# Sequential edits to a minibinder against a DUF2849 domain-containing protein

The target was a DUF2849 domain-containing protein from Rhodospirillales, and the binder was an 80-residue minibinder.

Target sequence: MSLQVVTANRLGDGLVVFLTAEGGWSEDINQSRVADGKEAGDALLAEASAPELDTVIVGPYLIEVEQQDGGLVPTKYREVLRTKGPSVRQDLGYQAG

Starting binder sequence, the first parent sequence: SMEKEIEKLLKELDEIEKENAEIGAKKVANSIFSFKQLVKEEMEEAKEKGLDRMEDIKEEVKDRVKIFKEMVRKLKKLMQ

Co-folded model of the target and the binder:
Amino acid sequence: MSLQVVTANRLGDGLVVFLTAEGGWSEDINQSRVADGKEAGDALLAEASAPELDTVIVGPYLIEVEQQDGGLVPTKYREVLRTKGPSVRQDLGYQAG
Amino acid sequence: SMEKEIEKLLKELDEIEKENAEIGAKKVANSIFSFKQLVKEEMEEAKEKGLDRMEDIKEEVKDRVKIFKEMVRKLKKLMQ
């Protein structure tokens, strides 16, 4: 059983983001649209690769996740690193230093 | 060494961060800065705990360099 989500970097702020069920992008992996299996995953990635998104995100790709207590966790350390990236909330700008 | 390779990549990120700041893309520059700090923290933890993570860190940094370079290119076009 292989659960997958789409991740990318948002063009406007460079943050790691995840494709949501509503078709938007969120910094919170727990808001991700989850694909179960290869066919669903391929379709989700194709949606994220649409030319209309060329000015929204960069580098969309699938990562494998597991459902755990309270959220989705990538199965490989390298992808866990993506979720650890300090999320600089852009609302106020002050905490980026 | 793997650490030297990562340090070289961090220097590339310094240049990309500066380039983004120069074109007014402050949010992207801030994200690059934050990512560099994360990389340094992950390297230090791996050394302290004897964790075999340096190759994964290097590969992630390589991909971020590619992504951030592409972002600069796209942002420059959008600003013209």
């Amino acid at each position: 059983m292989s659960l997958q989500v789409v991740t990318a970097n948002r063009l406007g702020d460079g943050l790691v983001v995840f494709l949501t069920a509503e078709g938007g992008w969120s910094e919170d992996i727990n808001q991700s649209r989850v694909a179960d299996g290869k066919e669903a995953g391929d379709a989700l990635l194709a949606e994220a690769s649409a030319p209309e998104l060329d000015t929204v995100i960069v580098g969309p790709y699938l990562i494998e996740v597991e459902q755990q207590d309270g959220g989705l966790v990538p199965t490989k350390y390298r992808e866990v690193l993506r979720t650890k990236g300090p999320s600089v909330r852009q609302d106020l700008g002050y905490q980026a230093g | 060494s793997m650490e030297k390779e990562i340090e070289k990549l961090l220097k590339e990120l310094d240049e990309i961060e500066k380039e983004n700041a120069e074109i007014g893309a402050k949010k992207v520059a801030n994200s690059i800065f934050s990512f560099k700090q994360l990389v340094k923290e992950e390297m230090e933890e791996a050394k302290e705990k004897g964790l075999d993570r340096m190759e994964d860190i290097k590969e992630e940094v390589k991909d971020r360099v590619k992504i951030f370079k592409e972002m600069v290119r796209k942002l420059k076009k959008l600003m013209q």

Every structure and every binding outcome described here was computed, and none was measured in the laboratory.

## 1. Positions 38, 64, 71 and 75

Four edits were made together: L to F at position 38, R to S at position 64, M to I at position 71 and L to K at position 75. In helix 2 of the binder, L38 packed on target L81, K84 and G85. In helix 3, R64 sat near target R82, a like charge, while M71 covered L11, G14 and V58, and L75 touched L11.

The edited design was predicted to bind more tightly, and all four edits were carried forward. F38 kept its predecessor's contacts, S64 touched nothing steadily, and I71 held L11 and V58. The K75 side chain hydrogen-bonded to the backbone of L11 and also packed on G12. Removing the repulsion between R64 and R82 may have helped, but the four effects cannot be separated.

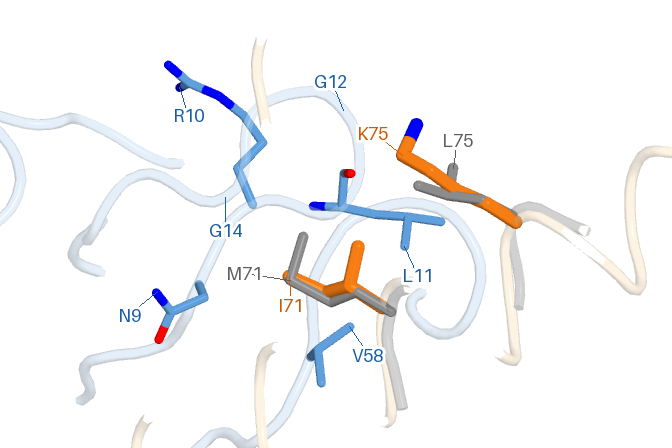
M to I at position 71 and L to K at position 75, near target L11, G12 and V58; old side chains are gray, new ones orange and target residues blue. The close-ups each come from a single predicted structure, whose polar contacts are dashed; some don't hold up in repeat predictions, and the text doesn't count them.

## 2. Positions 34 and 53

The edits were S to D at position 34, in helix 2, and R to S at position 53, in the loop between helices 2 and 3. S34 made only glancing contact with target P86, whereas R53 lay against Y77.

Predicted affinity was essentially unchanged, and the parent sequence stayed as it was. D34 now reached R89, a residue of opposite charge, and S53 still touched Y77. Neither contact appeared to matter much to the prediction.

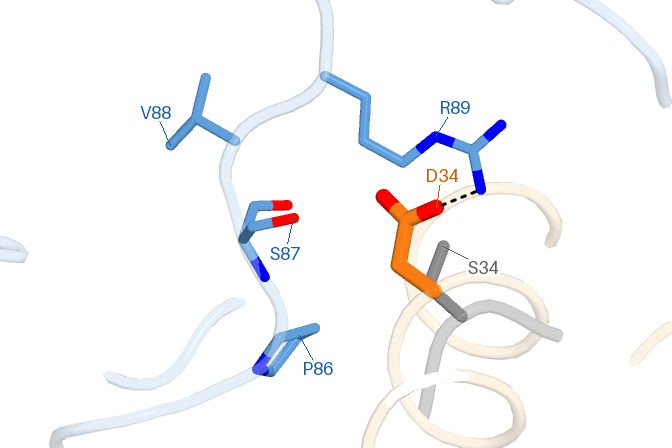
S to D at position 34, with target P86 and R89.

## 3. Position 56

A single edit was tested, D to A at position 56, near the start of helix 3. D56 packed on target Y77.

The change left predicted binding level with the parent sequence and was not carried forward. A56 packed on both Y77 and R78, so the small, uncharged side chain kept the contact. The acid's charge was probably not important here.

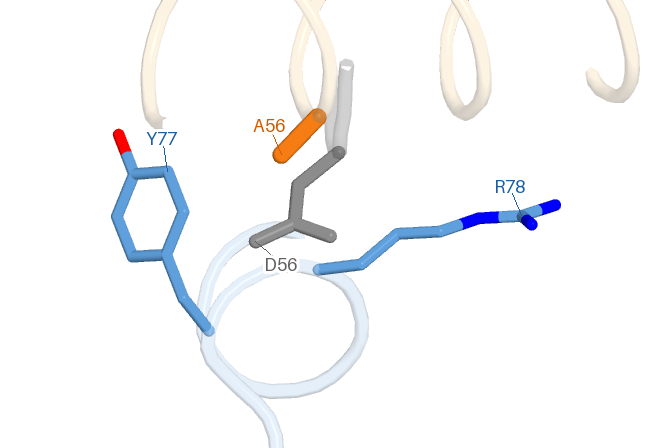
D to A at position 56, with target Y77 and R78.

## 4. Position 59

The next edit, E to R at position 59 in helix 3, reversed a charge. E59 packed on target R78, which is itself positively charged.

No real difference in affinity was predicted, and E59 was retained. R59 also packed on R78. Two like charges would be expected to repel, yet no cost appeared, perhaps because the site was open enough for them to keep apart.

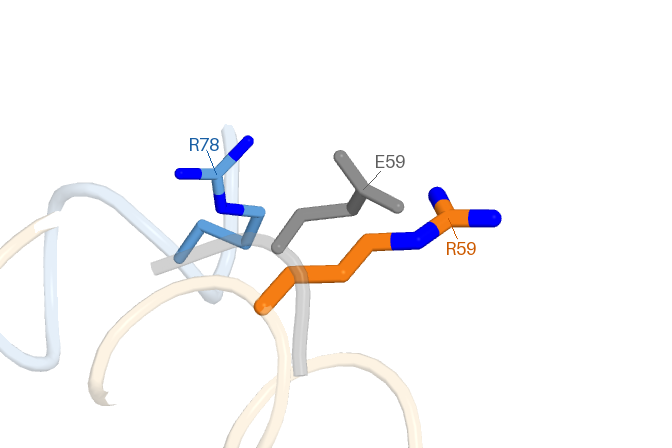
E to R at position 59, with target R78.

## 5. Positions 53, 56, 63 and 74

This step combined R to Q at position 53, D to E at position 56, D to E at position 63 and K to F at position 74. R53 and D56 packed on target Y77, and D63 formed a salt bridge with R78. K74 packed on L11, formed a salt bridge with D54 and hydrogen-bonded through its side chain to that residue's backbone.

The combination was predicted to weaken binding, so the parent sequence was kept. Q53 and E56 still met Y77, but E63 lost its steady contact. F74 packed on L11 and T55 without the polar links to D54. Phenylalanine cannot replace lysine's charge, a likely contributor, although no single edit was isolated.

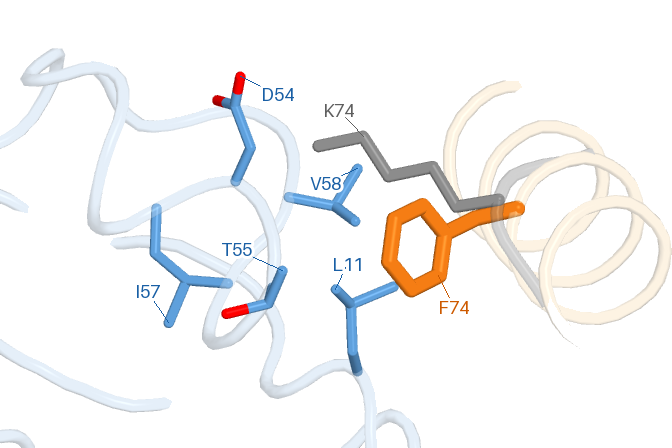
K to F at position 74, with target L11, D54 and T55.

## 6. Position 57

I to W at position 57, in helix 3, was tested alone. I57 only grazed target L81.

The edited design was predicted to bind more weakly, and I57 remained. W57 did pack on L81, but E42 lost its hydrogen bond to Y77 and its contact with L81, and E60 also came away from L81. The much larger tryptophan may have displaced these neighbors.

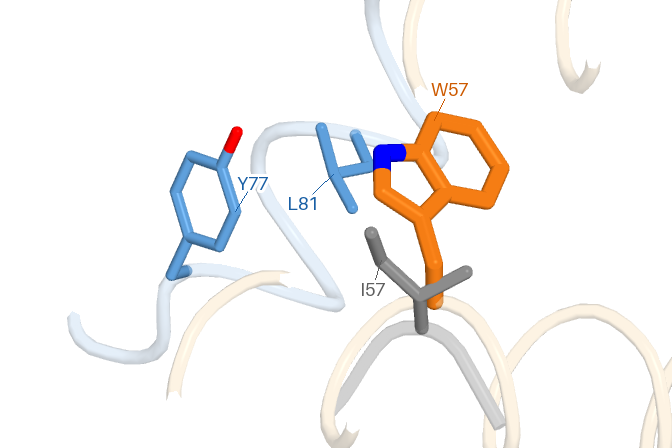
I to W at position 57, with target Y77 and L81.

## 7. Positions 28, 53, 60 and 71

Four edits were combined: V to L at position 28, R to H at position 53, E to D at position 60 and I to L at position 71. V28 packed on target D13 and R53 on Y77. E60 formed salt bridges with R78 and R82 and packed on L81, while I71 covered L11 and V58.

Predicted affinity decreased, and none of the edits was carried forward. L28 had only loose contact around D13, and H53 stayed on Y77. D60 kept L81 but lost both salt bridges, as its shorter side chain might suggest. L71 added N9 to its contacts, while K75 lost its hydrogen bond to L11. The grouped edits leave the cause open.

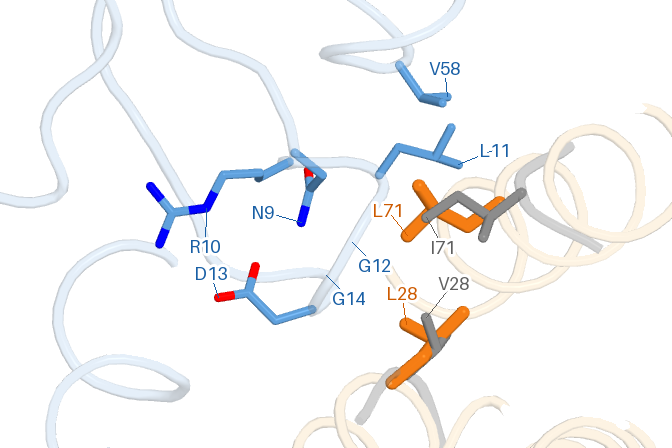
V to L at position 28 and I to L at position 71, with target L11, D13 and V58.

## 8. Positions 38, 42, 53 and 57

The edits were F to Y at position 38, E to V at position 42, R to Q at position 53 and I to P at position 57. F38 packed on target L81, K84 and G85. E42 hydrogen-bonded to Y77 and packed on L81, R53 lay on Y77, and I57 barely reached L81.

This version was predicted to bind more weakly than the parent sequence, which was retained. Y38 kept all three contacts, V42 kept only L81, and Q53 lost Y77. P57 packed on L81, but E60 lost its salt bridge with R78. Proline fits poorly within a helix and may have contributed, though the edits were not separated.

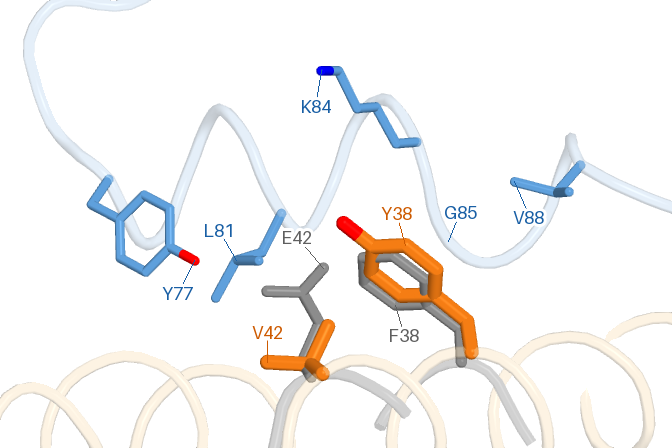
F to Y at position 38 and E to V at position 42, with target Y77, L81, K84 and G85.

## 9. Positions 31 and 72

Two edits were paired: S to T at position 31 in helix 2 and V to L at position 72 in helix 3. The S31 side chain hydrogen-bonded to the backbone of target D13, and V72 had no steady target contact.

The pair was predicted to strengthen binding, and both edits entered the parent sequence. T31 kept the hydrogen bond and also packed on G14 and L15, while L72 still touched nothing. Threonine's extra methyl group offers a plausible reason, but a contribution from L72 cannot be excluded.

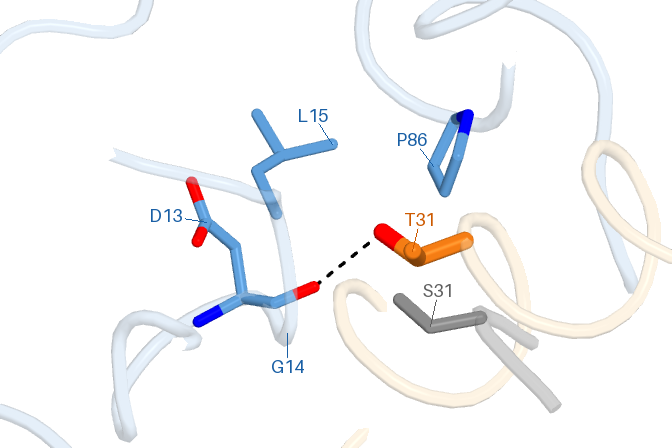
S to T at position 31, with target D13, G14 and L15.

## 10. Position 70

E to K at position 70, in helix 3, was a single charge reversal. E70 packed on target V58.

Predicted affinity held steady, and E70 was kept. K70 packed on V58 as well. Because V58 is uncharged, the sign of the charge beside it probably mattered little.

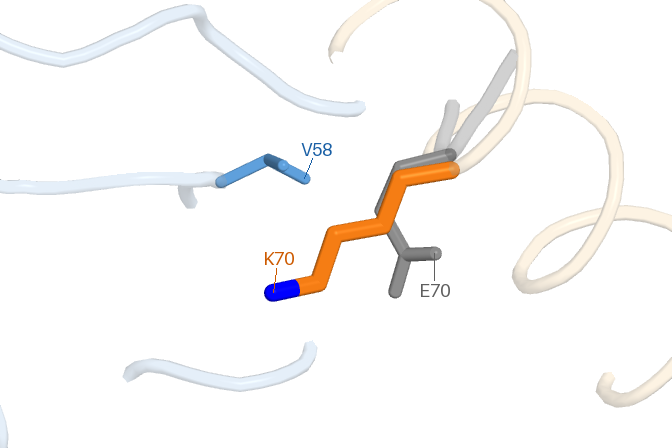
E to K at position 70, with target V58.

## 11. Positions 33 and 71

Here F to Y at position 33 was combined with I to K at position 71. F33 packed on target L92 and G93 from helix 2, and I71 packed on L11 and V58 from helix 3.

The pair was predicted to bind far more weakly, and neither edit was kept. Y33 lost its steady contacts. The K71 side chain hydrogen-bonded to the backbones of R10 and L11 and packed on L11, G14 and V58. Placing a charge against nonpolar L11 and V58 was probably unfavorable despite those bonds, although the loss at position 33 may have shared in the result.

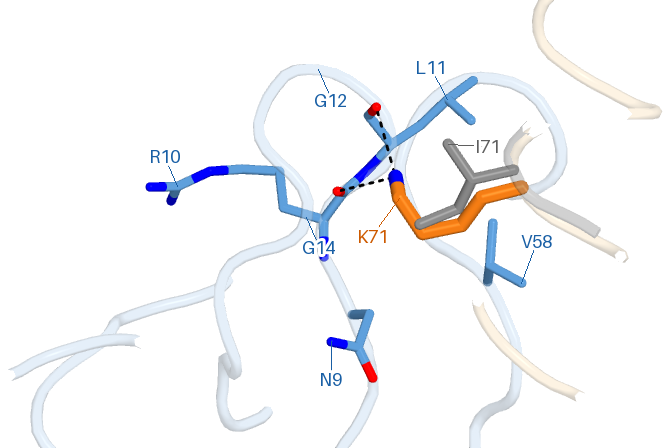
I to K at position 71, with target R10, L11, G14 and V58.

## 12. Position 60

E to L at position 60, in helix 3, was tested alone. E60 formed a salt bridge with target R78 and packed on L81.

Binding was predicted to be tighter, and L60 joined the parent sequence. It packed on L81 and R82, and R53 gained a hydrogen bond to Y77, while A21 and N30 lost contacts with Y94 and G93. Leucine is a better nonpolar match for L81, which may have outweighed the lost salt bridge.

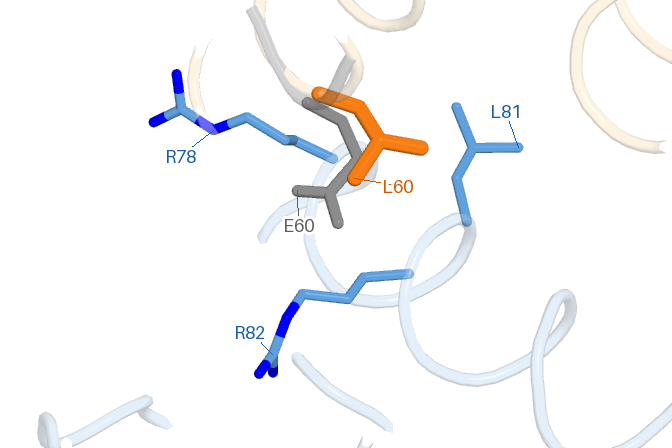
E to L at position 60, with target R78, L81 and R82.

## 13. Position 59

Position 59 was edited again, this time from E to Q. E59 packed on target R78 and formed a salt bridge with it.

The prediction showed no meaningful change, and E59 stayed. Q59 still packed on R78 but, being uncharged, could not form the salt bridge. That interaction therefore seemed to add little to predicted affinity.

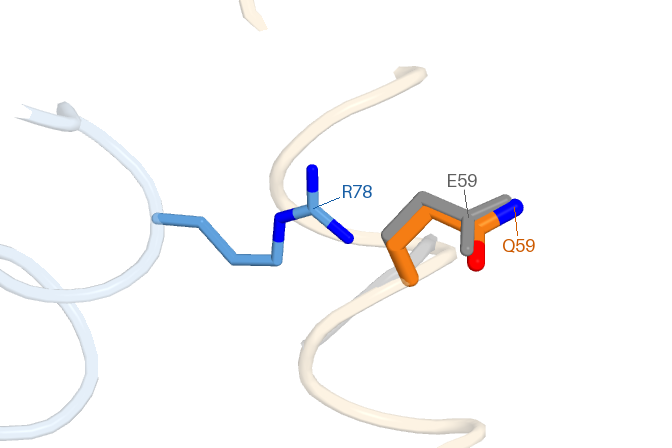
E to Q at position 59, with target R78.

## 14. Positions 38 and 70

F to M at position 38 was paired with E to H at position 70. F38 packed on target L81, K84 and G85, and E70 packed on V58.

Predicted binding was about equal to that of the parent sequence, which did not change. M38 kept L81 and G85 but not K84, and H70 stayed on V58. The hydrogen bond to Y77 passed from R53 to E42. Methionine is also large and nonpolar, which may be why it was tolerated.

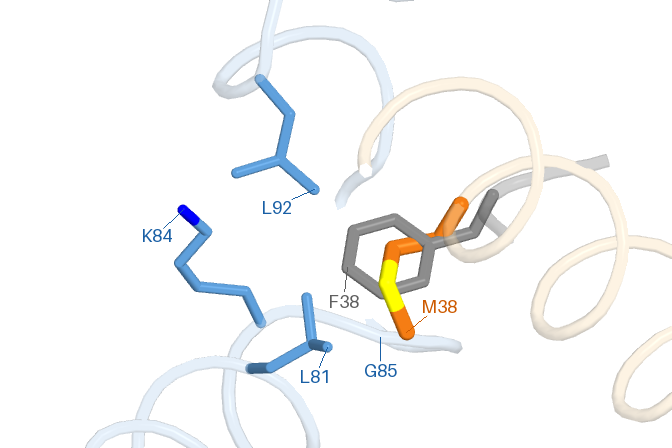
F to M at position 38, with target L81, K84 and G85.

## 15. Positions 27 and 67

The edits were K to E at position 27, in helix 2, and I to T at position 67, in helix 3. K27 packed on target D13, and I67 packed on N9.

Together they made no appreciable difference to predicted affinity, and neither was carried forward. E27 still packed on D13 despite the like charge, and T67 still packed on N9. The unchanged contacts fit the flat result.

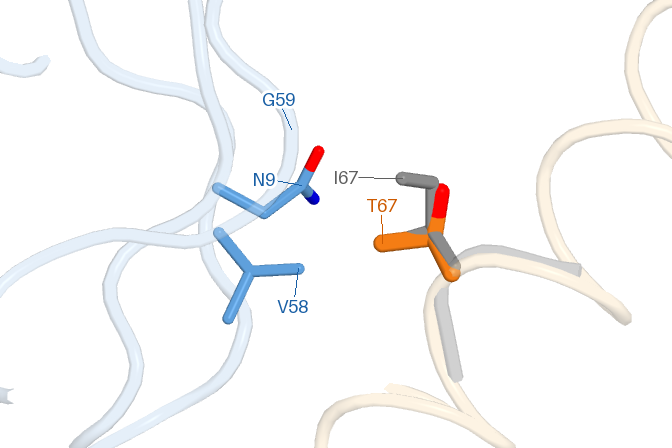
I to T at position 67, with target N9 and V58.

## 16. Positions 60 and 71

L to D at position 60 was combined with I to F at position 71. L60 packed on target L81 and R82, and I71 packed on L11 and V58.

The double edit was predicted to weaken binding severely, and the parent sequence was retained. D60 kept only L81, whereas F71 spread over N9, R10, L11, G14 and V58. A charged side chain against nonpolar L81 was a likely liability. The wider contacts of F71 do not explain the drop, and its share remains unknown.

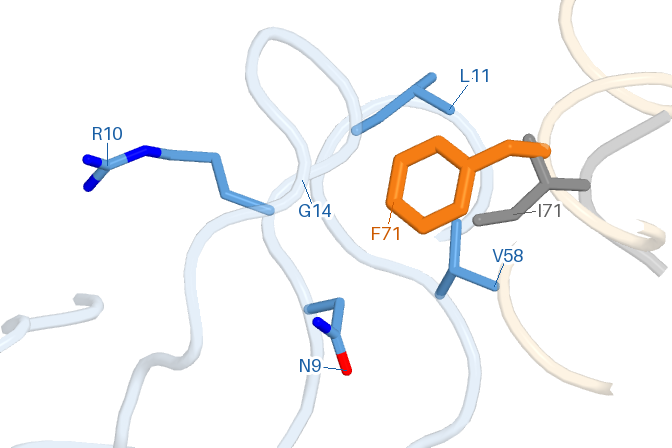
I to F at position 71, with target N9, L11, G14 and V58.

## 17. Positions 33 and 53

The edits were F to N at position 33 and R to Q at position 53. F33 had no steady target contact in this parent sequence, while R53 hydrogen-bonded to target Y77 and packed on it.

Predicted affinity did not move appreciably, and both original residues stayed. N33 remained without contact, and Q53 packed on Y77 without the hydrogen bond. That bond was apparently dispensable.

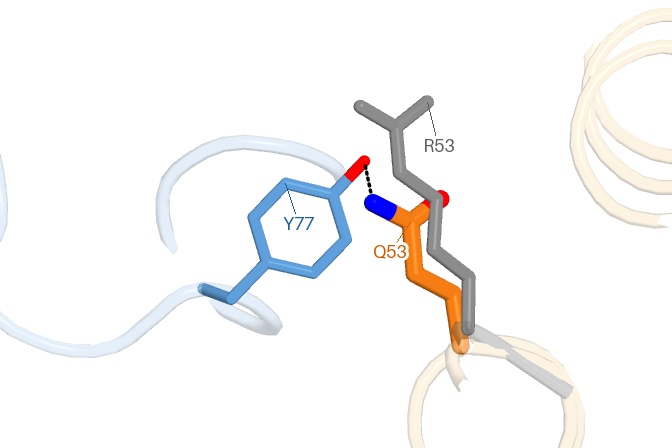
R to Q at position 53, with target Y77.

## 18. Positions 30, 38, 42 and 71

The edits were N to R at position 30, F to E at position 38, E to L at position 42 and I to A at position 71. N30 had no steady contact. F38 packed on target L81, K84 and G85, E42 on L81, and I71 on L11 and V58.

This combination was predicted to bind more weakly, and no edit was carried forward. R30 remained without contact, E38 shifted to P86, L42 stayed on L81, and A71 kept V58 but lost L11. The smaller alanine probably covered less nonpolar surface, but the four effects cannot be divided.

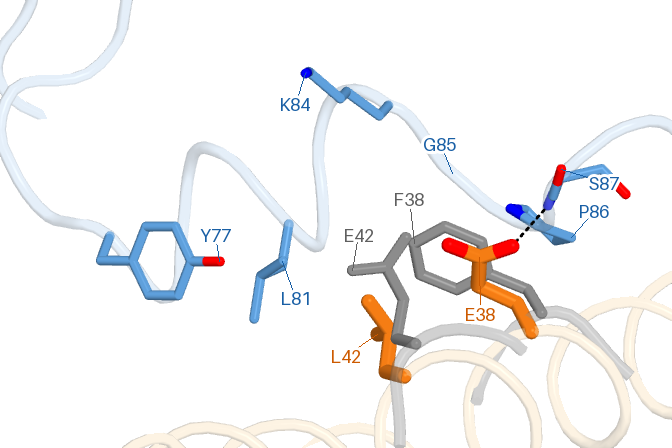
F to E at position 38 and E to L at position 42, with target L81, K84, G85 and P86.

## Final sequence

The last parent sequence was the best overall, and its predicted affinity was far higher than that of the starting design. It carried F38, S64, I71 and K75 from step 1, T31 and L72 from step 9, and L60 from step 12.

Final binder sequence: SMEKEIEKLLKELDEIEKENAEIGAKKVANTIFSFKQFVKEEMEEAKEKGLDRMEDIKELVKDSVKIFKEILRKKKKLMQ

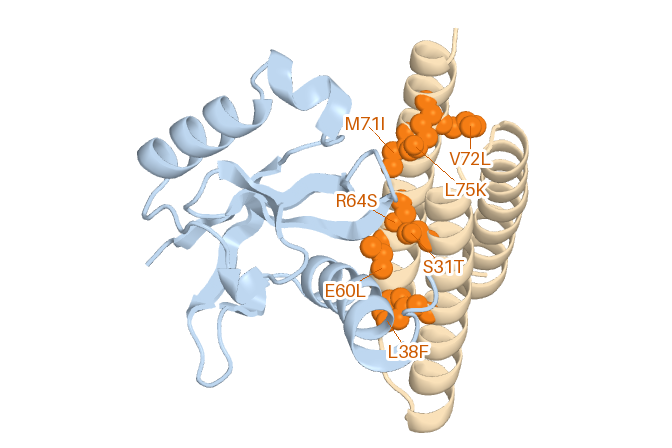
The whole final complex, with the target pale blue, the binder pale orange and side chains that differ from the starting design shown as orange spheres.

## What this target wants from a binder

The predictions favored a nonpolar side chain at position 60, against target L81. This was the clearest lesson, because E to L was tested alone, and both designs with D60 were predicted to be weaker, though alongside other edits.

At position 71, facing L11 and V58, they favored isoleucine. Designs with leucine, lysine, phenylalanine or alanine there all fared worse, but never as single edits. Position 38, over L81, K84 and G85, appeared to suit a large nonpolar residue: phenylalanine was retained and methionine was tolerated, while tyrosine and glutamate appeared only in weaker combinations.

Threonine at position 31, bonded to the backbone of D13, and lysine at position 75, bonded to that of L11, were also favored, each as part of a group. Lysine at position 74, beside D54, looked worth keeping on similarly grouped evidence.

Positions 56, 59 and 70 tolerated single changes of charge, and position 53 tolerated serine or glutamine in paired edits, so these sites offered freedom for other design needs. The predictions advised against tryptophan at position 57 and, more tentatively, against proline there, an acid at position 60 or a charge at position 71.